Interviewer: What chemical problem does this site pose for an antibody?

Designer: The target, a DUF4145 domain-containing protein from a Poribacteria bacterium, offers a largely helical surface where charged side chains lie among hydrophobic ones. A binder has to cover the greasy parts without burying charges that lack a partner. The complexes we discuss are models, so every structure and binding outcome is computed rather than measured.

Interviewer: Here is the target sequence: MEKTDTEKLEILLKHWIEHNEEHAKEFGEWAERVKTLGNIAVHDDIGKAVEKMREANEYLLKALMMLER

And the starting antibody Fv, with each chain numbered sequentially: VH: EVQLVESGGGLVQPGGSLRLSCAASGFISKFASTHWVRQSPGKGLEWVARIIASLGIIRYADSVKGRFTISADTSKNTAYLQMNSLRAEDTAIYYCSRLEIDSRSIRSYWGQGTLVTVSS VL: DIQMTQSPILLSASVGDRVTITCRASQDIGILLAWYQQRTNGSPRLLIYSASKLASGVPSRFSGSRSGTDFTLTISSLQPEDEADYYCQQLYSTVFTFGAGTKVEIK

The two are predicted to dock like this:
């Protein structure tokens, strides 16, 4: 039985949210390593990217909650 | 079945601090949102804060921002609310609530509440 | 913040009556609205989610509907155990505000 586009999007949204957080954690780990090496500017910029990825995930969660099936 | 138990309430003077705990038992979904909701005596419900620990998402009501900190220890299945600079208007029963989103439904679980009294 | 204006504040009705409680959002929130019941000395309990979907274990006499930013909780035939406070909550913004509540009394 073929999934509808709505059912496919539901699966994708969950996948994208999880994948984004996996990357955000990875980014955060490297930002801390770079800070330890003394490059605060790079640490700060990557930290900002993590913040924005988590904000994007909040919109994806809202989309998932609004998705009618 | 999920059960939530709040603890840590008590009597405290204005300006003081308290730390509330919310221990959950049972299955916890990855996207579950944990909330603190308070209710002053004889009044309605007021949303205070939420956390989705697995996604690094934390939000606060304006009335508590800067004074309260929500956190979670996922290994203990427990959320916390650190309350600093307490005021008389923070006096309330504090409920812990968990909102779970599954593919076709939303489930909501509530504890029995813990009383916080802020009084001279 | 999204304000949720709930009415009436107090509703007195007889067993068997049709009861309607309304909640209006200060902006469009789609279907991201929940209704809760809280009996005296009890914890809140989810009745309706996504504006119109009945939560598990909730009697079918409860229903929810939406017209734009106006949301309605209906109890088709009021029962004694329905005496409680009722709250709407929006789940659309970053902060999840509640309505002020409606007390339903049996006369």

Is the heavy-chain I52L variant predicted to bind less well than this starting design?

Designer: Yes, less well. Heavy-chain Ile52, in CDR-H2, only grazes target Leu61, and with leucine the model finds no reliable placement for the antibody. So faint a contact doesn't explain the loss, though moving the side chain's branch point may disturb the loop. The starting sequence remains our working design.

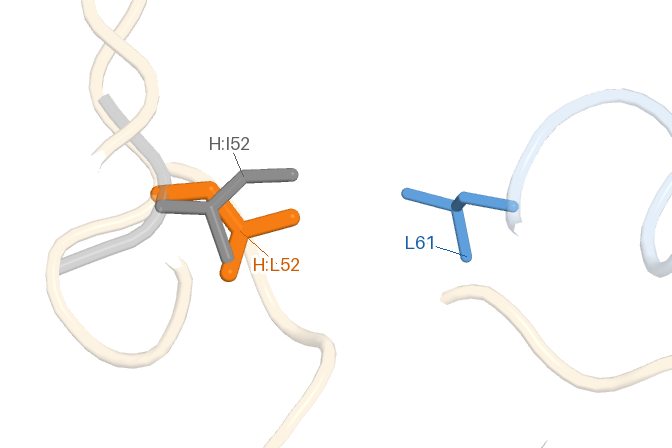
Heavy-chain I52L near target Leu61, with the old side chain gray, the new one orange and target residues blue. Here and below, any dashes link polar atoms that lie close in one sampled model; only those that persist from model to model count as bonds in the text.

Interviewer: Does heavy-chain F31Y+G56P cost us any predicted binding?

Designer: Yes, a great deal. Heavy-chain Phe31, in CDR-H1, lies against target Lys14, Ile17, Glu18, Leu61 and Leu64, while heavy-chain Gly56 skims target Glu21 and Arg54. The variant has no dependable binding arrangement. Tyrosine could bury a hydroxyl and proline could strain CDR-H2, but we can't separate their effects.

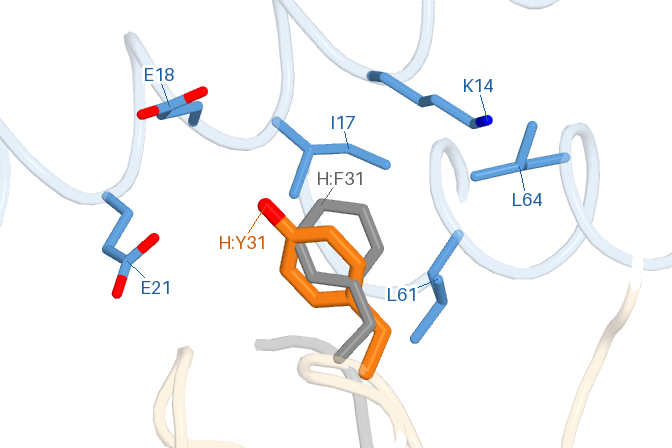
Heavy-chain F31Y with target Lys14, Ile17, Glu18, Leu61 and Leu64.

Interviewer: With heavy-chain I57N+I101T, would the modelled binder hold on more firmly?

Designer: No, much less firmly. Heavy-chain Ile57 rests against target Glu58, and heavy-chain Ile101, in CDR-H3, against target Met65. Both become polar, and no convincing complex emerges. Lost hydrophobic contact is a plausible cause, at either position or both.

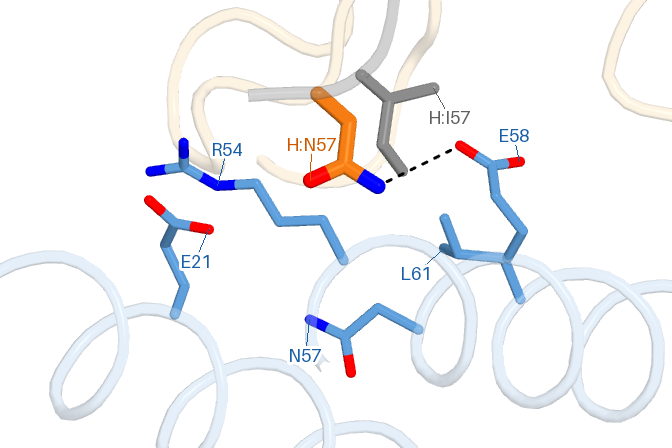
Heavy-chain I57N with target Arg54, Asn57, Glu58 and Leu61.

Interviewer: Is heavy-chain F31S plus light-chain L32V expected to bind less well than the working design?

Designer: Yes, far less well. Serine removes the ring over the target's Ile17 patch, and valine shortens light-chain Leu32, which reaches from CDR-L1 to target Lys62, Met65 and Met66. The model can't settle on a complex, perhaps because the smaller side chains leave gaps.

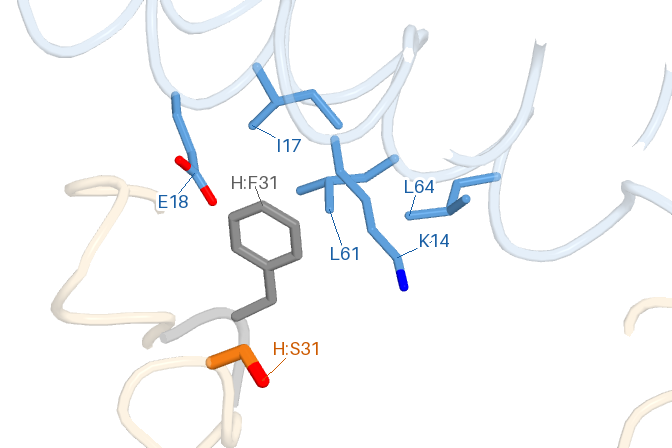
Heavy-chain F31S, overlaid on the earlier design's pose, with target Lys14, Ile17, Glu18, Leu61 and Leu64.

Interviewer: Does heavy-chain I57V cost us anything in the prediction?

Designer: Yes, binding falls sharply. Valine keeps isoleucine's branching and hydrophobicity and is just one carbon smaller, yet the docking becomes uncertain. I infer that the full heavy-chain Ile57 side chain is needed against target Glu58, whose carbon stem offers a surface to lean on.

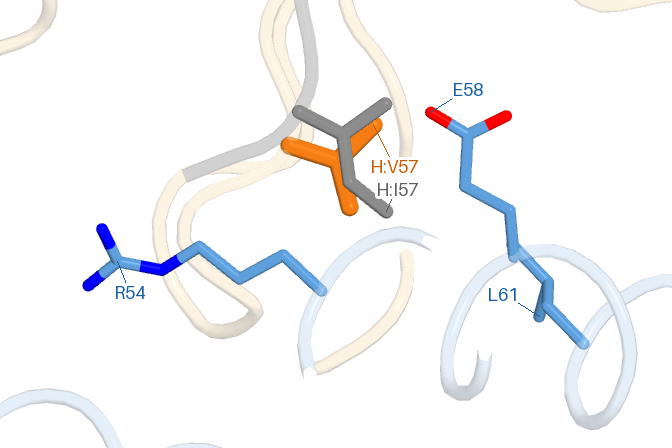
Heavy-chain I57V with target Arg54, Glu58 and Leu61.

Interviewer: Would heavy-chain R59Y plus light-chain Y92M give a firmer predicted hold?

Designer: No, a far weaker one. Heavy-chain Arg59 forms a salt bridge with target Glu58, and light-chain Tyr92, in CDR-L3, lies along target Lys62. The changes remove the former's charge and the latter's ring, and no trustworthy arrangement remains. Either could be responsible.

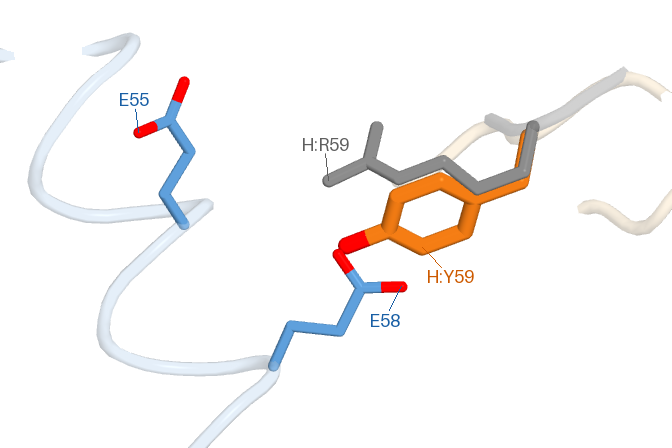
Heavy-chain R59Y, overlaid on the earlier design's pose, with target Glu55 and Glu58.

Interviewer: Does the light-chain T94F variant bind less well in the model?

Designer: No, it is predicted to bind better. Light-chain Thr94, in CDR-L3, hardly reaches target Glu58, whereas phenylalanine sits against both Glu58 and Tyr59 of the target. The broad ring seems to cover surface that threonine leaves open. This becomes the working design.

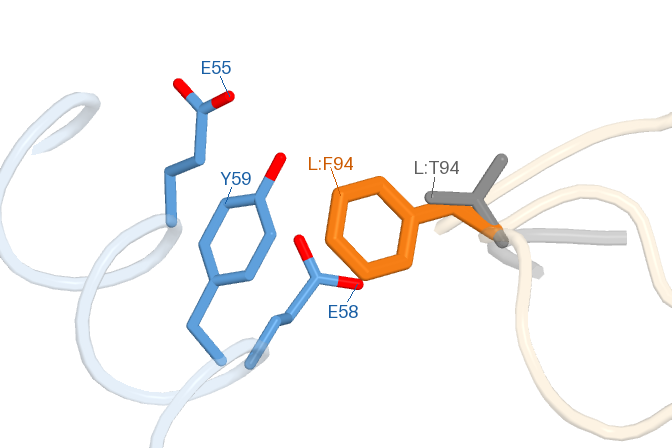
Light-chain T94F with target Glu55, Glu58 and Tyr59.

Interviewer: Is there a predicted cost to heavy-chain S54Y?

Designer: No cost; binding holds about level. Heavy-chain Ser54, in CDR-H2, brushes target Glu21 and Lys25, and tyrosine only brushes that Glu21. The ring apparently finds little to cover at this edge, so serine stays.

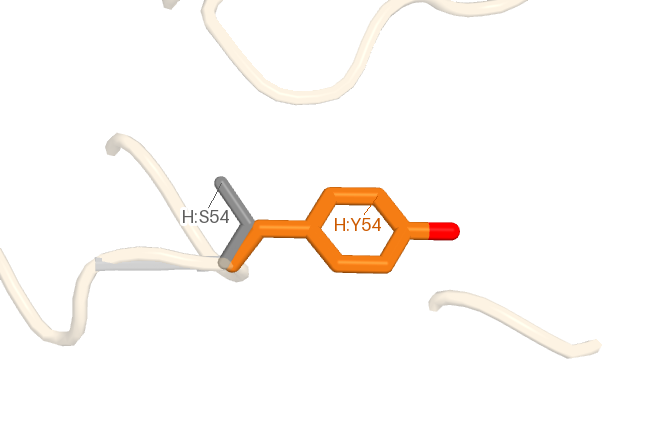
Heavy-chain S54Y, with no target residue near enough to be drawn.

Interviewer: With heavy-chain F31Y plus light-chain F94P, would the computed hold be firmer?

Designer: No, much weaker. Proline removes the light-chain ring from target Glu58 and Tyr59, while tyrosine brings a hydroxyl toward the patch around target Ile17 and Leu61. The antibody has no reliable placement. Both variants carrying F31Y fare badly, but each has a proline change too, so tyrosine's own effect is unknown.

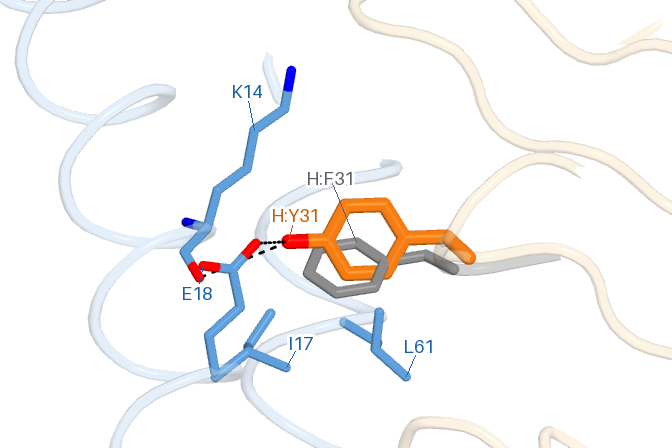
Heavy-chain F31Y with target Lys14, Ile17, Glu18 and Leu61.

Interviewer: Is the light-chain F94K variant predicted to bind less well than the working design?

Designer: Yes, far less well. Lysine might seem a natural partner for target Glu58, but without the ring against that residue and target Tyr59, no credible complex forms. Heavy-chain Arg50 and Arg59 already pair with that glutamate, so another positive charge may be unwelcome.

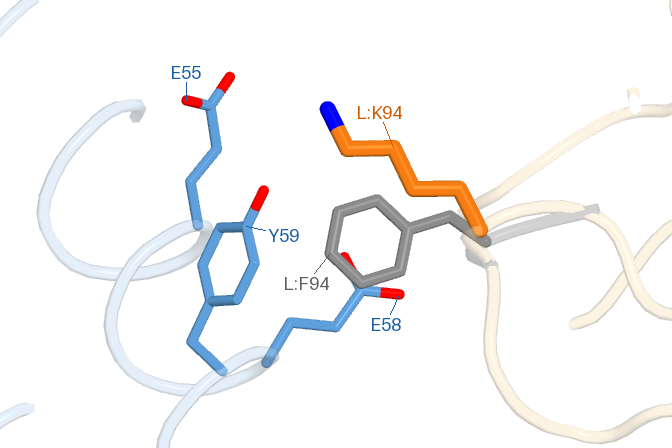
Light-chain F94K with target Glu55, Glu58 and Tyr59.

Interviewer: Does heavy-chain G56H cost us any modelled binding?

Designer: No, it gains binding. Heavy-chain Gly56 has no side chain and scarcely meets target Glu21 and Arg54. Histidine hydrogen-bonds to the glutamate and lies against the arginine, so a flat, polar ring appears to suit this charged spot. It joins light-chain Phe94 in the working design.

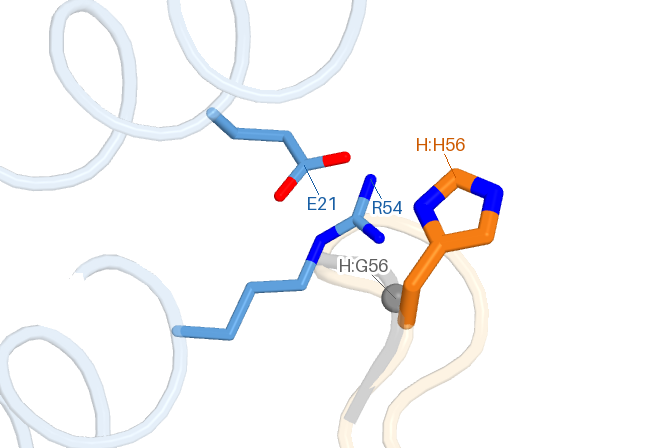
Heavy-chain G56H with target Glu21 and Arg54.

Interviewer: Would heavy-chain R59K plus light-chain F94L hold the target more firmly?

Designer: No, much less firmly, by prediction. Heavy-chain Lys59 keeps the salt bridge to target Glu58. Light-chain Leu94 also still meets that glutamate but loses target Tyr59. That points toward the missing ring, although lysine may also be a poorer partner than arginine, and this pair can't tell us which matters.

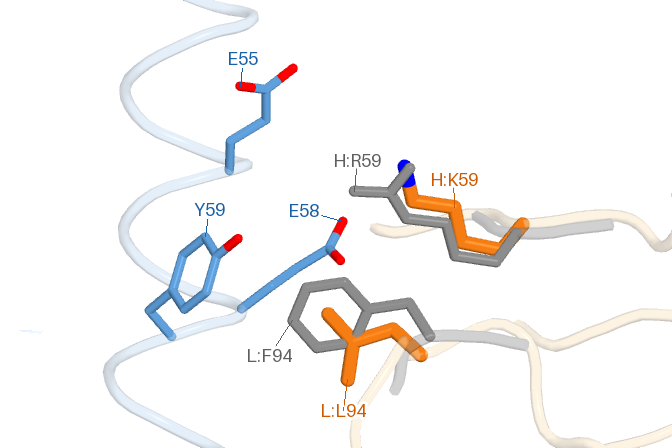
Light-chain F94L and heavy-chain R59K with target Glu55, Glu58 and Tyr59.

Interviewer: Is heavy-chain S105P plus light-chain G30E expected to bind less well?

Designer: No, better. Light-chain Glu30, in CDR-L1, settles against target Met66, which glycine only skims. Heavy-chain position 105 makes no lasting target contact as serine or proline, but its CDR-H3 neighbours gain some: Ile101 reaches target Leu61, and Arg104 hydrogen-bonds to the backbone of target Leu64 and Leu67. Meanwhile heavy-chain Lys30 loses its packing against target Glu18, and heavy-chain Phe31 leaves target Leu61. Proline may steady the loop, but neither change can claim the credit alone. Both enter the working design.

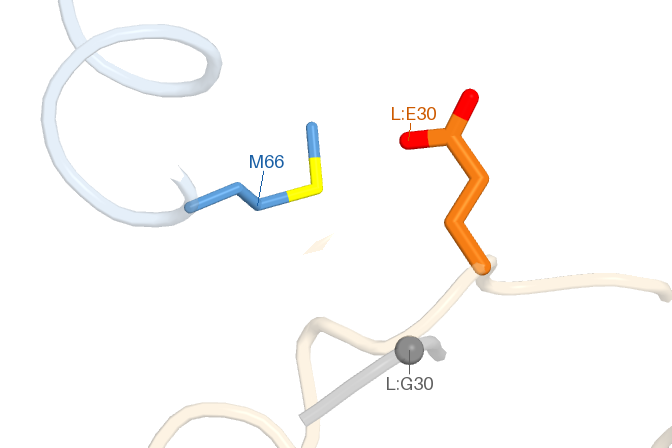
Light-chain G30E with target Met66.

Interviewer: Does heavy-chain L55R cost us anything in predicted binding?

Designer: Yes, a lot. Heavy-chain Leu55, in CDR-H2, nestles against target Ile17, Glu21 and Leu61, while arginine keeps only a glancing contact with that glutamate. Light-chain Phe94 also loses a contact with target Lys62. A new salt bridge between heavy-chain Asp102 and target Lys14 doesn't compensate. This patch probably needs hydrophobic cover.

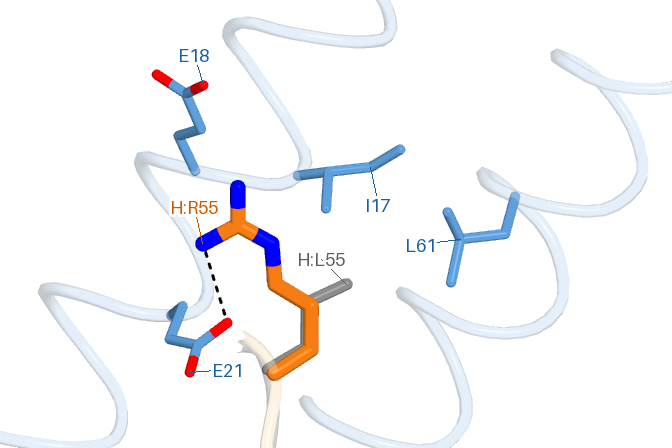
Heavy-chain L55R with target Ile17, Glu18, Glu21 and Leu61.

Interviewer: With heavy-chain L55F plus light-chain Y92F, would the modelled hold be firmer?

Designer: No, about as firm as before. Heavy-chain Phe55 keeps target Ile17 and Glu21 and trades target Leu61 for Glu18. Light-chain position 92 hydrogen-bonds to target Lys62 through its backbone with either residue, so the hydroxyl looks dispensable. Elsewhere, heavy-chain Ile52, Ile57 and Asp102 gain contacts with target Leu61, Asn57 and Lys14 respectively, while heavy-chain Ile106 loses target Met65. The shifts seem to balance, and the working design stays as it is.

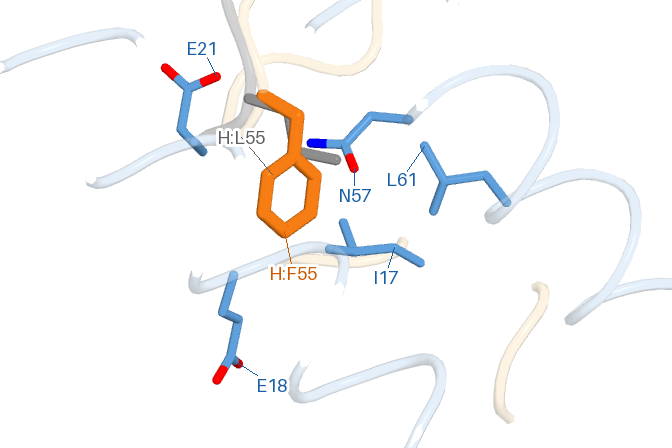
Heavy-chain L55F with target Ile17, Glu18, Glu21, Asn57 and Leu61.

Interviewer: Is the light-chain E30D variant predicted to bind less well than the working design?

Designer: No, about as well. Aspartate keeps the charge but is shorter, and it only just reaches target Met66. That suggests close contact here isn't essential. Light-chain Glu30 stays.

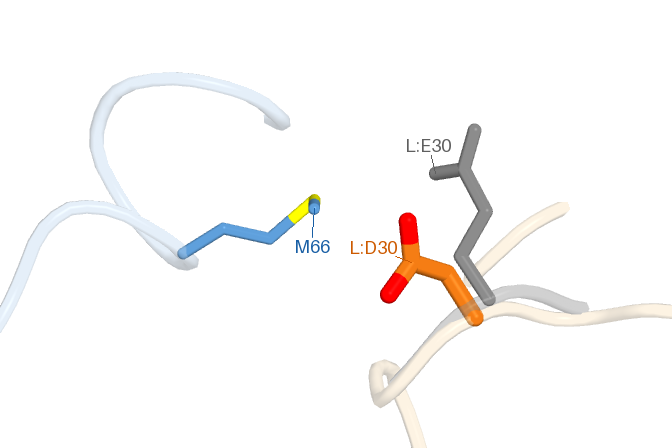
Light-chain E30D with target Met66.

Interviewer: Which design comes out best overall?

Designer: The one carrying heavy-chain G56H+S105P and light-chain G30E+T94F. It is predicted to bind far better than the start, with a confidently modelled interface.

Its sequence is: VH: EVQLVESGGGLVQPGGSLRLSCAASGFISKFASTHWVRQSPGKGLEWVARIIASLHIIRYADSVKGRFTISADTSKNTAYLQMNSLRAEDTAIYYCSRLEIDSRPIRSYWGQGTLVTVSS VL: DIQMTQSPILLSASVGDRVTITCRASQDIEILLAWYQQRTNGSPRLLIYSASKLASGVPSRFSGSRSGTDFTLTISSLQPEDEADYYCQQLYSFVFTFGAGTKVEIK

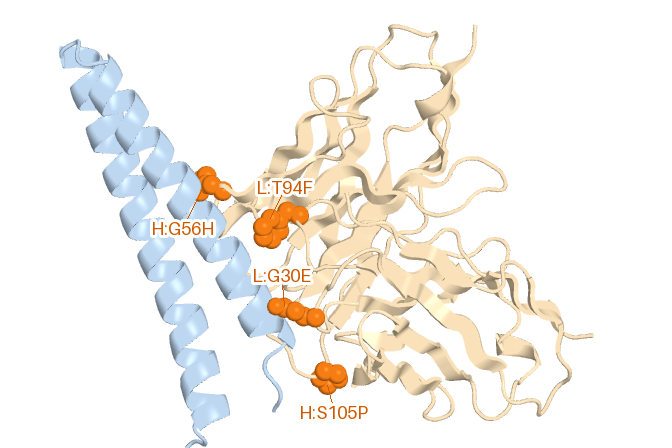
The whole final complex, with the target pale blue, the binder pale orange and side chains that differ from the start as orange spheres.

Interviewer: So what does this target want from a binder?

Designer: The predictions favor hydrophobic cover in two areas. Heavy-chain Phe31 and Leu55 cover the patch around target Ile17, and heavy-chain Ile101 and Ile106 join light-chain Ile31, Leu32 and Leu91 over the target's Met65 and Met66 region. Target Glu58 is best served by salt bridges from heavy-chain Arg50 and Arg59, a full isoleucine at heavy-chain 57, and an aromatic ring at light-chain 94 that also reaches target Tyr59.

They also favor polar partners around those areas: histidine at heavy-chain 56 for target Glu21 and Arg54, and heavy-chain Arg104 for the target backbone, in a loop that proline at 105 may support. Heavy-chain Lys30 and light-chain Lys53 add salt bridges to target Glu18 and Glu68, though no variant probes them. Heavy-chain 54 and light-chain 30 have some latitude.

The models argue against a positive charge at heavy-chain 55 or light-chain 94, even with a target glutamate nearby, and, less directly, against shrinking the hydrophobic side chains or making them polar. Even the mild-looking swaps of heavy-chain Ile52 to leucine and Ile57 to valine are best avoided.